Designing an antibody Fv against a bacterial DUF1249 protein

The site on this bacterial DUF1249 domain-containing protein mixes charged side chains with nonpolar ones across helices, strands and a loop. An antibody that covers it has to bury the nonpolar surface while making up for the water it strips from the charged groups. All structures and binding effects here are computational predictions, and none is measured experimentally.

Target sequence: MLPNILSDYLDRVEQAIQQCSNVYVERYEEEILTSKRANLRIRLRFNQTYLLEINEAIVVADNQLEFLDYRYHFQNEQNQLIFRYDSTPHFPNLPNFPYHKHLPDDVIASDKPEITQVLREAIEVLR

Starting Fv: VH: EVQLVQSGAEVKKPGESLKISCKGSGYTSSFYKIGWVRQMPGKGLEWMGYIFMFNSNTRYSEKFKVQVTISADKSISTAYLQWSSLKASDTAMYYCARRNIGTSKEYVFGVWGQGTLVTVSS VL: DIVMTQTPLSLSVTPGQPASISCRSSQSLLFLPDIYLLHWYLQKPGQSPQLLIYEASNRASGVPDRFSGSGSGTDFTLKISRVEAEDVGVYYCMQDLTEPYTFGQGTKVEIK

Modelled complex:
């Protein structure tokens, strides 16, 4: 049995993806490790070509969700980066280390986005 | 910070061509869109279209699609709005606005130029 | 096209009093769960539009907390808790869910 906060979150992610048009779900994996720990791994194809990968390591602590790690990666049909958000400690001199966003021509500090914001950004690139 | 500076006011006659500009500064990425908005004298705001500076893709409101051309010169961070043959009904204030899609959470037209007044009369 | 209807079209307010502007869309502006693509702009006399509220309820950077936005679906409201002299101008709602992006007719706010 999952805590309500975790099950509600997983449901919200699924609803957001279901509302996207022209999206094919290649992978949708909710790996339940314990009653308070899950991995989320999703691969979405936009327009049958662009790829969005969504990876999160989630824990329930103190009746709150905590994200141990995350990676949201969006690329074109040539596997070239469009944007990526991650928490990998590669840029210690950026504000808000290790949280950052990659653009095709820059790397900037960024808080963790909600998945709905990531989906919006992917759609905005394609509009 | 981020700023958009438009070219100066224009006084034209019907049938003449015109190209007005919107130059951006204060940012390092081309991952944004520049939109154009018309405001006729005493009227509200009308979205005309945009250009995605990263790849030069354009989108037009159907109302304006055959009346104007939107373009850019990415090397100088400048977007353009162009008419091949002006009409008196093109008399308006024209604004450019920047829409972020990869550098902030504000996926809206949040930075606006000062406007370019175009007057078309005999 | 999505039609955006603002009410009232004109509003005279005594300084320090609240003001409320309604915006209705001809169809839902829901984009993704909890995201409505409805934005509010203020155009002060002789100036460019400036963003006040994005995605129905988020204040843009530098906007005073006396401005707030609310609403969902097709019905949205901008509130000014205490109108100040600098708040005069025309307020526009705007949707960017579906092209063409459209604005409301504007609401002119004046001080009595």
């Amino acid at each position: 049995m999952l805590p309500n906060i975790l099950s509600d979150y997983l449901d919200r992610v699924e609803q957001a993806i279901q509302q996207c048009s022209n999206v094919y779900v290649e992978r949708y994996e909710e790996e339940i490790l314990t009653s308070k720990r899950a991995n989320l791994r999703i691969r979405l194809r936009f327009n049958q070509t662009y790829l969005l990968e969504i990876n999160e390591a989630i824990v329930v602590a103190d009746n709150q969700l905590e994200f141990l790690d995350y990676r949201y990666h969006f690329q074109n049909e040539q596997n070239q980066l469009i944007f990526r958000y991650d928490s990998t400690p590669h840029f210690p001199n950026l504000p808000n280390f290790p949280y950052h966003k990659h653009l095709p021509d820059d790397v900037i500090a960024s808080d963790k986005p909600e998945i709905t914001q990531v989906l919006r950004e992917a759609i905005e690139v394609l509009r | 910070e981020v700023q958009l500076v438009q070219s100066g006011a224009e006084v034209k006659k019907p049938g003449e061509s015109l190209k007005i500009s919107c130059k951006g500064s204060g940012y390092t990425s081309s991952f944004y869109k520049i939109g154009w908005v018309r405001q006729m004298p005493g009227k509200g705001l009308e979205w005309m279209g945009y250009i995605f500076m990263f790849n030069s893709n354009t989108r037009y409101s159907e109302k304006f699609k055959v009346q104007v051309t939107i373009s850019a010169d990415k090397s100088i961070s400048t977007a353009y709005l162009q008419w091949s043959s002006l009409k008196a009904s093109d008399t308006a204030m024209y604004y450019c606005a920047r829409r972020n899609i990869g550098t902030s959470k504000e996926y809206v037209f949040g930075v606006w130029g000062q406007g370019t007044l175009v007057t078309v009369s005999s | 096209d999505i039609v955006m209807t603002q009410t009232p079209l004109s509003l005279s307010v005594t300084p320090g009093q609240p003001a409320s502007i309604s915006c209705r869309s001809s169809q839902s502006l829901l984009f993704l769960p909890d995201i409505y693509l409805l934005h509010w702009y203020l155009q002060k006399p002789g100036q460019s539009p400036q963003l006040l509220i994005y995605e129905a309820s988020n204040r843009a950077s530098g906007v005073p907390d006396r401005f707030s936005g609310s609403g969902s679906g097709t019905d949205f409201t901008l509130k000014i808790s205490r109108v100040e002299a600098e708040d005069v101008g025309v307020y526009y709602c705007m949707q960017d869910l579906t092209e063409p992006y459209t604005f409301g007719q504007g609401t002119k706010v004046e001080i009595k």

Numbering runs sequentially along each chain, without an antibody numbering scheme. Antibody residues are marked heavy-chain or light-chain. Each mutant is built on and compared with the parent sequence, meaning the best design so far.

With heavy-chain Lys33 to Tyr, Ile101 to Val, Glu106 to Pro and Tyr107 to Arg, predicted binding is greatly diminished. In the parent, heavy-chain Lys33 and Ile101 engage target Glu124, while heavy-chain Tyr107 lies against target Arg120 and Glu121. The mutant cannot be placed reliably, so repulsion between the new arginine and target Arg120 is only one possible cause.

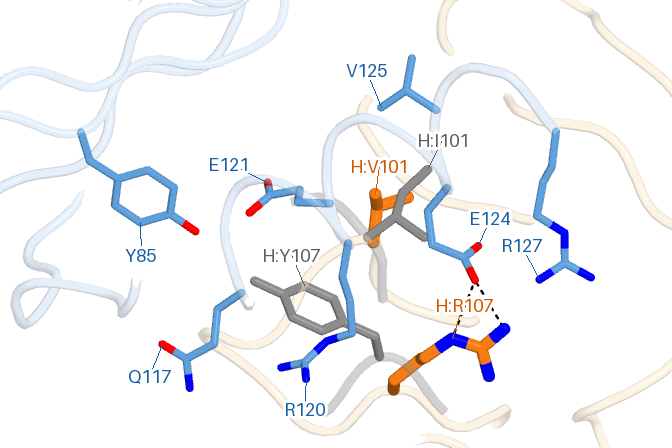
Heavy-chain Tyr107 to Arg and Ile101 to Val near target Arg120, Glu121 and Glu124, with old side chains gray, new ones orange and target residues blue. Each close-up shows one of several predicted models, with close polar atoms joined by dashes; a bond that most other predictions lack is treated as absent in the text.

Judged against the parent sequence, the mutant with heavy-chain Ser29 to Arg and light-chain Leu30 to Ile and Glu55 to Arg has a far looser predicted hold. Its pose is uncertain. Heavy-chain Ser29 normally hydrogen-bonds to target Asp105, and light-chain Glu55 forms a salt bridge with target Arg120, so reversing that charge plausibly contributes.

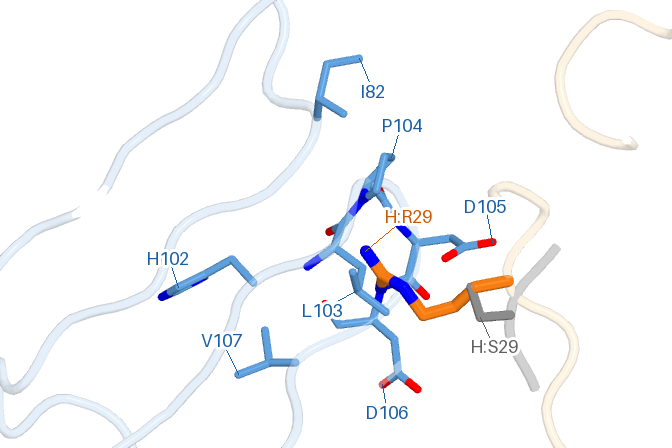
Heavy-chain Ser29 to Arg, overlaid on the parent's pose, near target Pro104, Asp105 and Asp106.

The heavy-chain Thr103 to Val mutant, modelled with the target, seems no different as a binder. Threonine only grazes the target, whereas valine rests against target Tyr85. That gain may be offset elsewhere, as light-chain Leu32 loses its packing and light-chain Asp96 its salt bridge to target Arg120. The parent stays.

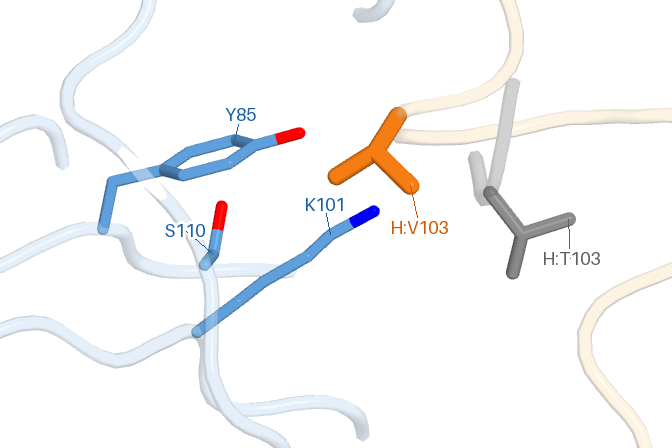
Heavy-chain Thr103 to Val near target Tyr85 and Lys101, with the parent overlaid on the mutant's pose.

Heavy-chain Ser29 to Asn and Ile101 to Val, with light-chain Phe31 to Gly and Asp34 to Gly, are expected to weaken the complex. Glycine removes the light-chain ring that covers target Arg120 and Ile123, and two glycines may loosen their loop. Without a dependable pose, both explanations are tentative.

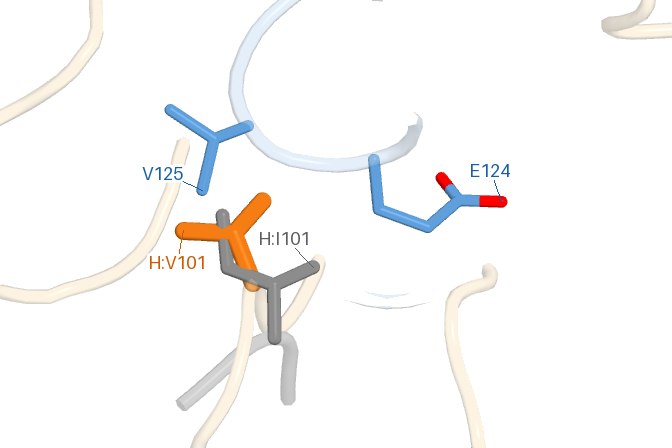
Heavy-chain Ile101 to Val beside target Glu124 and Val125.

In the presence of heavy-chain Lys105 to Leu and Tyr107 to His and light-chain Ile35 to His, predicted binding appears unaffected. Heavy-chain His107 still meets target Arg120 but lacks the tyrosine's hydrogen bonds, and the leucine makes no lasting contact. A new hydrogen bond from light-chain His35 to target Thr116 may compensate. These changes are not kept.

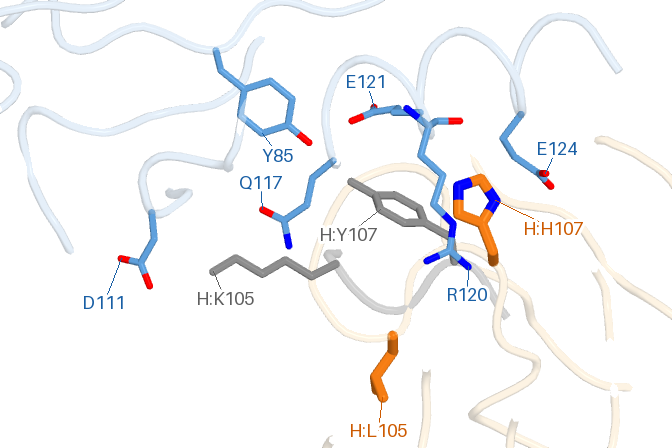
Heavy-chain Tyr107 to His and Lys105 to Leu near target Gln117, Arg120 and Glu121.

With heavy-chain Gly102 to Phe and light-chain Leu37 to Phe and Leu97 to Phe, the modelled hold is looser than the parent's. The original residues contact target Lys101, Arg120 and Arg127 respectively, the first and last through backbone hydrogen bonds. Three added rings may crowd the interface, but no trustworthy pose confirms it.

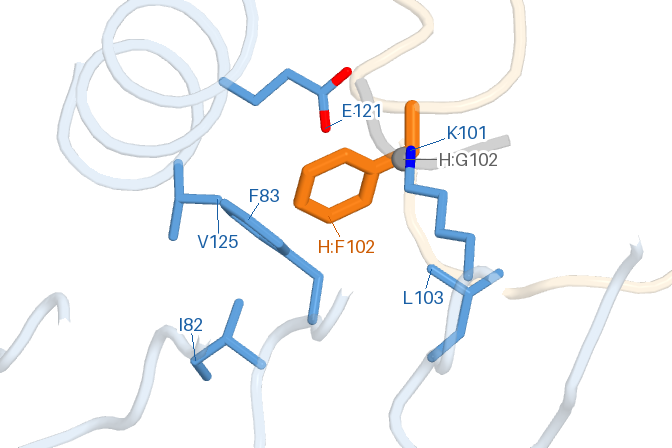
Heavy-chain Gly102 to Phe near target Phe83, Lys101 and Leu103.

The mutant with heavy-chain Tyr50 to Glu and Ile101 to Lys and light-chain Asp96 to Tyr is modelled as about an equal binder. Both heavy-chain positions lose their contacts, and salt bridges from light-chain Asp96 and heavy-chain Lys33 disappear. Heavy-chain Arg99, however, no longer sits close to target Arg120 and Arg127, and less repulsion may balance the losses. The parent is retained.

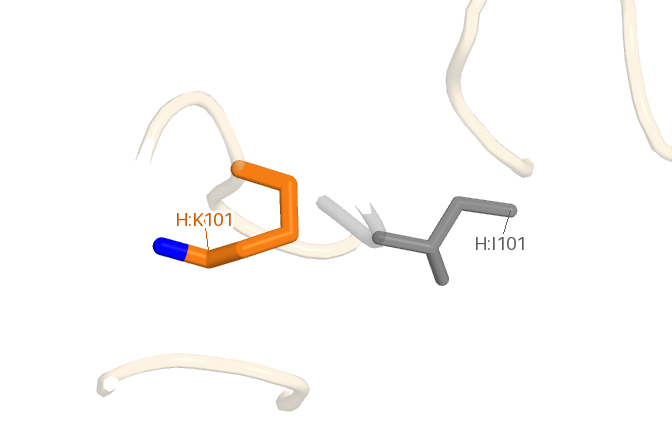
Heavy-chain Ile101 to Lys, with the parent overlaid on the mutant's pose and no target residue near enough to draw.

Heavy-chain Lys33 to Asn, with light-chain Phe31 to Tyr and Glu55 to Gln, is expected to weaken the complex. The two amides remove charged partners of target Glu124 and Arg120, while tyrosine adds a hydroxyl to the ring beside target Ile123. Lost charge pairing is a reasonable guess, although the mutant's placement is unresolved.

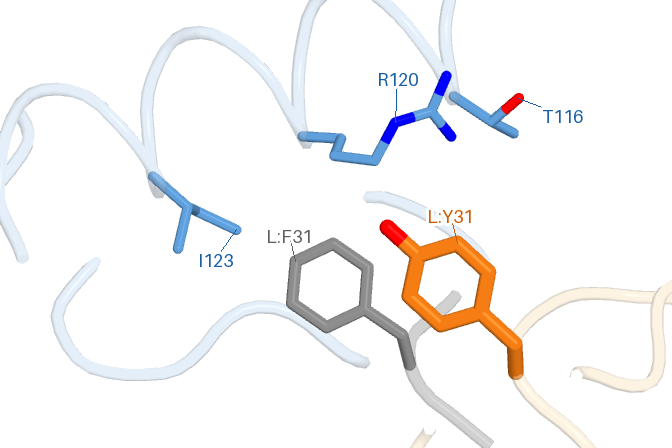
Light-chain Phe31 to Tyr near target Thr116, Arg120 and Ile123.

With heavy-chain Phe31 to Tyr, predicted binding is enhanced. The ring keeps its contacts with target Ile82, Leu103, Pro104 and Val125, adds target Phe83 and hydrogen-bonds to target Glu121, which gives up its bond to heavy-chain Tyr107. Tyrosine seems to suit a nonpolar patch with a carboxylate at its edge. This mutant becomes the parent sequence.

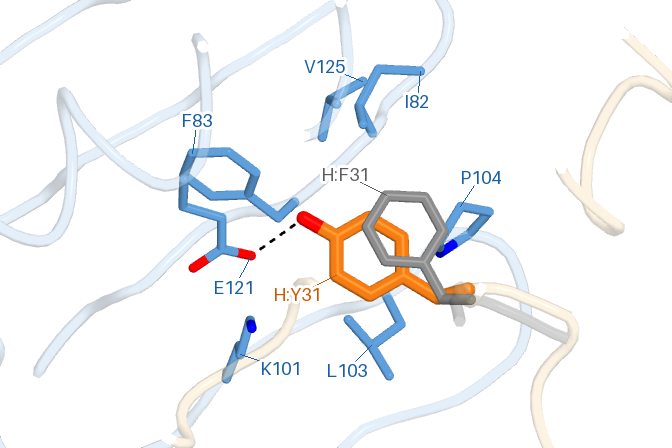
Heavy-chain Phe31 to Tyr among target Phe83, Leu103, Glu121 and Val125.

Against this parent, heavy-chain Phe54 to Trp, Ile101 to Val and Gly102 to Met, with light-chain Leu37 to Ile, give a looser predicted hold. Tryptophan keeps the contact with target Pro104, valine loses one with target Val125, methionine reaches target Leu103, and the isoleucine is peripheral. These small shifts do not clearly explain the decline.

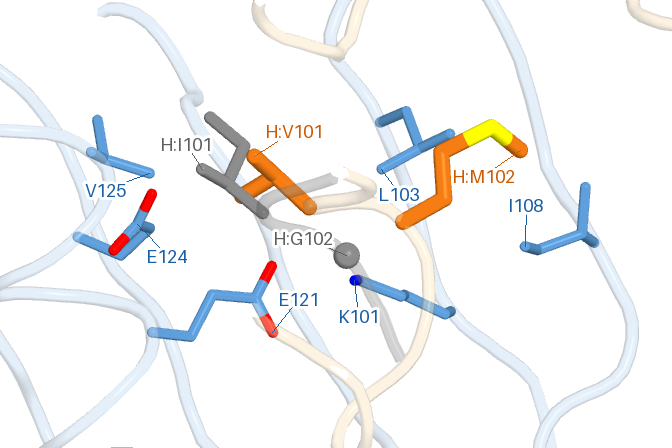
Heavy-chain Gly102 to Met and Ile101 to Val near target Lys101, Leu103, Glu124 and Val125.

The mutant with heavy-chain Phe54 to Ile and Gly102 to Ser and light-chain Leu97 to Tyr and Tyr101 to Gly is modelled as a stronger binder. Isoleucine meets target Asp105 as well as Pro104, and serine turns a glancing contact with target Lys101 into a hydrogen bond. Heavy-chain Arg59 now bonds to the backbone of target Leu126 and Arg127, perhaps because removing light-chain Tyr101 makes room. No single change can be credited, and all four are carried forward.

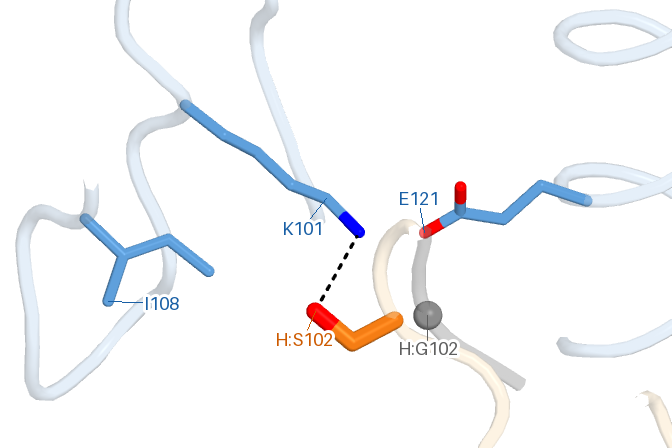
Heavy-chain Gly102 to Ser near target Lys101, Ile108 and Glu121.

Light-chain Tyr97 to Phe is expected to leave the complex about as stable. Either ring only brushes target Arg127, so the hydroxyl seems to matter little. Tyrosine stays.

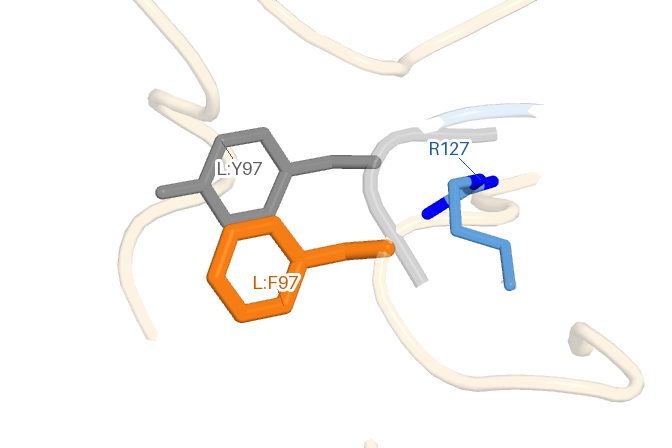
Light-chain Tyr97 to Phe beside target Arg127.

In the presence of heavy-chain Thr103 to Ser, computed binding appears unaffected. Threonine's packing against target Tyr85 gives way to hydrogen bonds with target Tyr85, Gln117 and Glu121. These may only repay the cost of removing water from polar groups, and the change is not adopted.

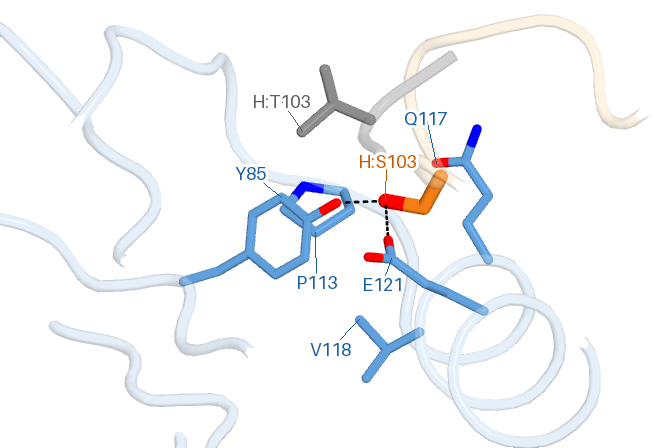
Heavy-chain Thr103 to Ser near target Tyr85, Gln117 and Glu121, with the parent overlaid on the mutant's pose.

Judged against the parent sequence, the heavy-chain Phe52 to Asp mutant has a far looser predicted hold. Phenylalanine covers target Val125, which aspartate scarcely reaches. Heavy-chain Ile54 also loses its packing, and heavy-chain Arg59 its bond to target Leu126. The ring probably both shields a nonpolar spot and supports its neighbors.

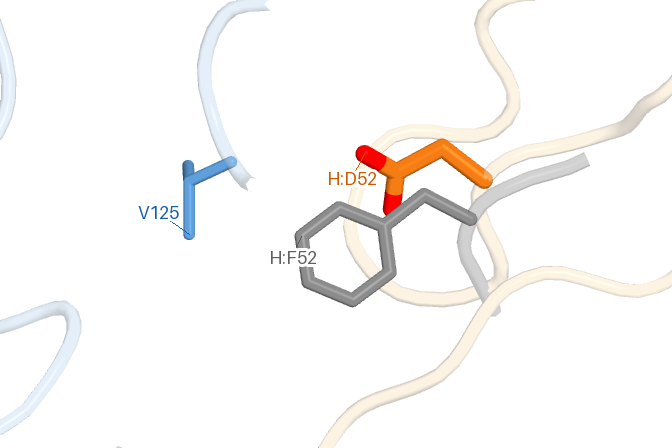
Heavy-chain Phe52 to Asp beside target Val125.

The mutant with heavy-chain Tyr31 to Asp and light-chain Pro33 to Leu and Leu37 to Gln is modelled as a much weaker binder. Aspartate gives up the ring's packing and hydrogen bond and puts a negative charge near target Glu121. This is the likeliest cause, though it is not isolated. New light-chain contacts, including a backbone bond from Leu33 to target Gln19, do not rescue the mutant.

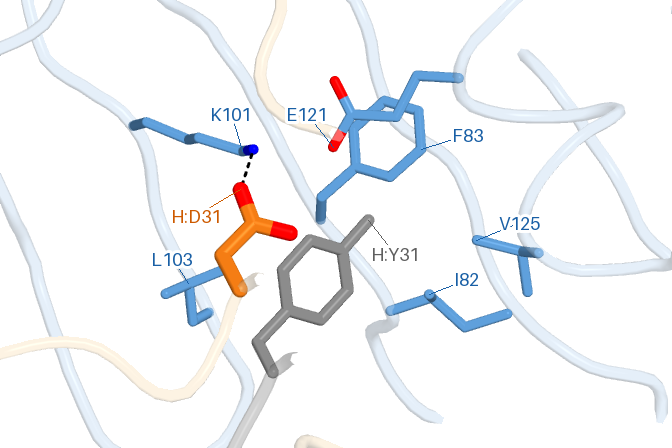
Heavy-chain Tyr31 to Asp among target Phe83, Leu103, Glu121 and Val125.

Heavy-chain Thr103 to Val, with light-chain Thr98 to Gln and Glu99 to Leu, is expected to strengthen the complex. Valine extends the packing from target Tyr85 to Gln117 and Glu121, and its backbone bonds to the latter. Leucine still lies against target Arg127, giving up a salt bridge but removing a like charge near target Glu124. Glutamine has no stable contact. Valine alone makes no predicted difference in the starting design, so the gain may depend on its companions or the newer background. All three enter the parent sequence.

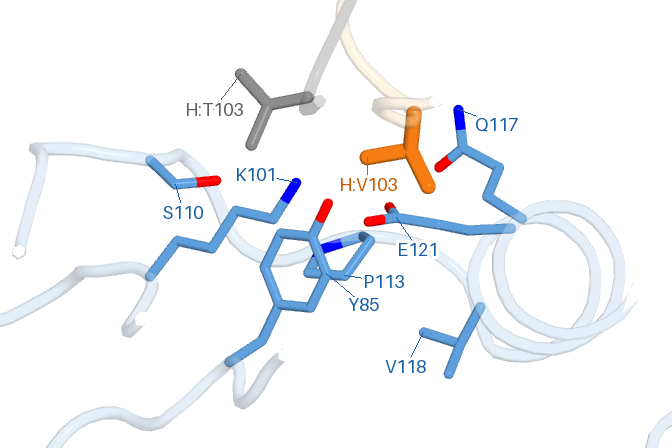
Heavy-chain Thr103 to Val near target Tyr85, Gln117 and Glu121.

With heavy-chain Ile101 to Val alone, predicted binding appears unaffected. Both side chains sit against target Glu124 and Val125, suggesting that the extra carbon is dispensable and that earlier mutants carrying this change suffer from their other changes. Isoleucine stays.

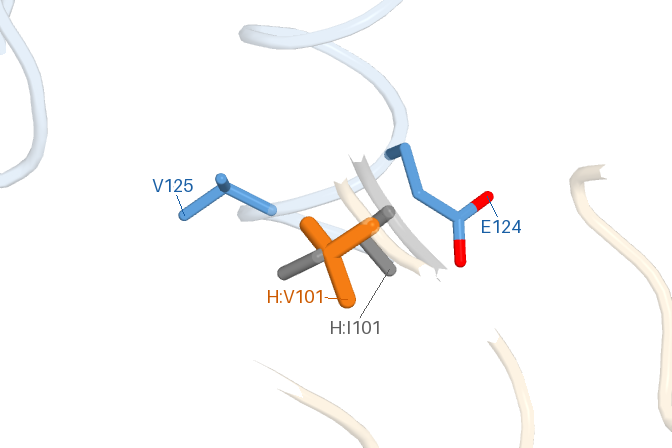
Heavy-chain Ile101 to Val next to target Glu124 and Val125.

The best design carries heavy-chain Tyr31, Ile54, Ser102 and Val103 and light-chain Tyr97, Gln98, Leu99 and Gly101. It is predicted to bind far better than the start, with a confidently modelled interface.

Final Fv: VH: EVQLVQSGAEVKKPGESLKISCKGSGYTSSYYKIGWVRQMPGKGLEWMGYIFMINSNTRYSEKFKVQVTISADKSISTAYLQWSSLKASDTAMYYCARRNISVSKEYVFGVWGQGTLVTVSS VL: DIVMTQTPLSLSVTPGQPASISCRSSQSLLFLPDIYLLHWYLQKPGQSPQLLIYEASNRASGVPDRFSGSGSGTDFTLKISRVEAEDVGVYYCMQDYQLPGTFGQGTKVEIK

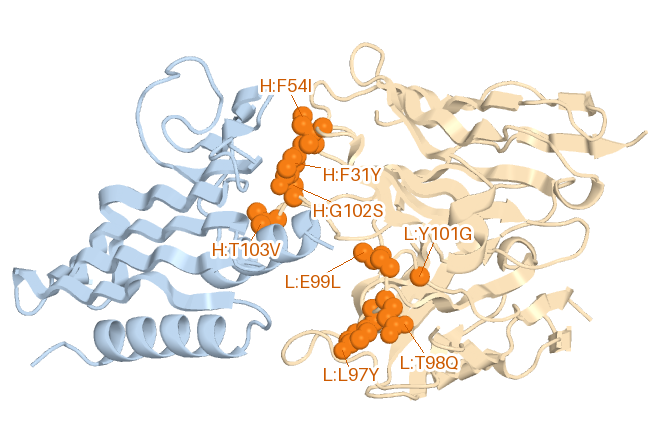
The final complex, with the target pale blue, the antibody pale orange and side chains that differ from the start as orange spheres.

The predictions favor aromatic residues over the nonpolar surface around target Val125. Single changes support this best: tyrosine at heavy-chain 31, which also bonds to target Glu121, and phenylalanine at heavy-chain 52. Combined changes point less firmly to a small polar residue at heavy-chain 102, aliphatic ones at heavy-chain 54 and 103 and light-chain 99, and glycine at light-chain 101. They also favor keeping heavy-chain Lys33 near target Glu124, and light-chain Phe31 and Glu55 around target Arg120. Heavy-chain 101 and light-chain 97 tolerate conservative changes. The predictions argue against aspartate in place of either key heavy-chain ring and, more tentatively, against bulk at heavy-chain 102 or added positive charge beside target Arg120.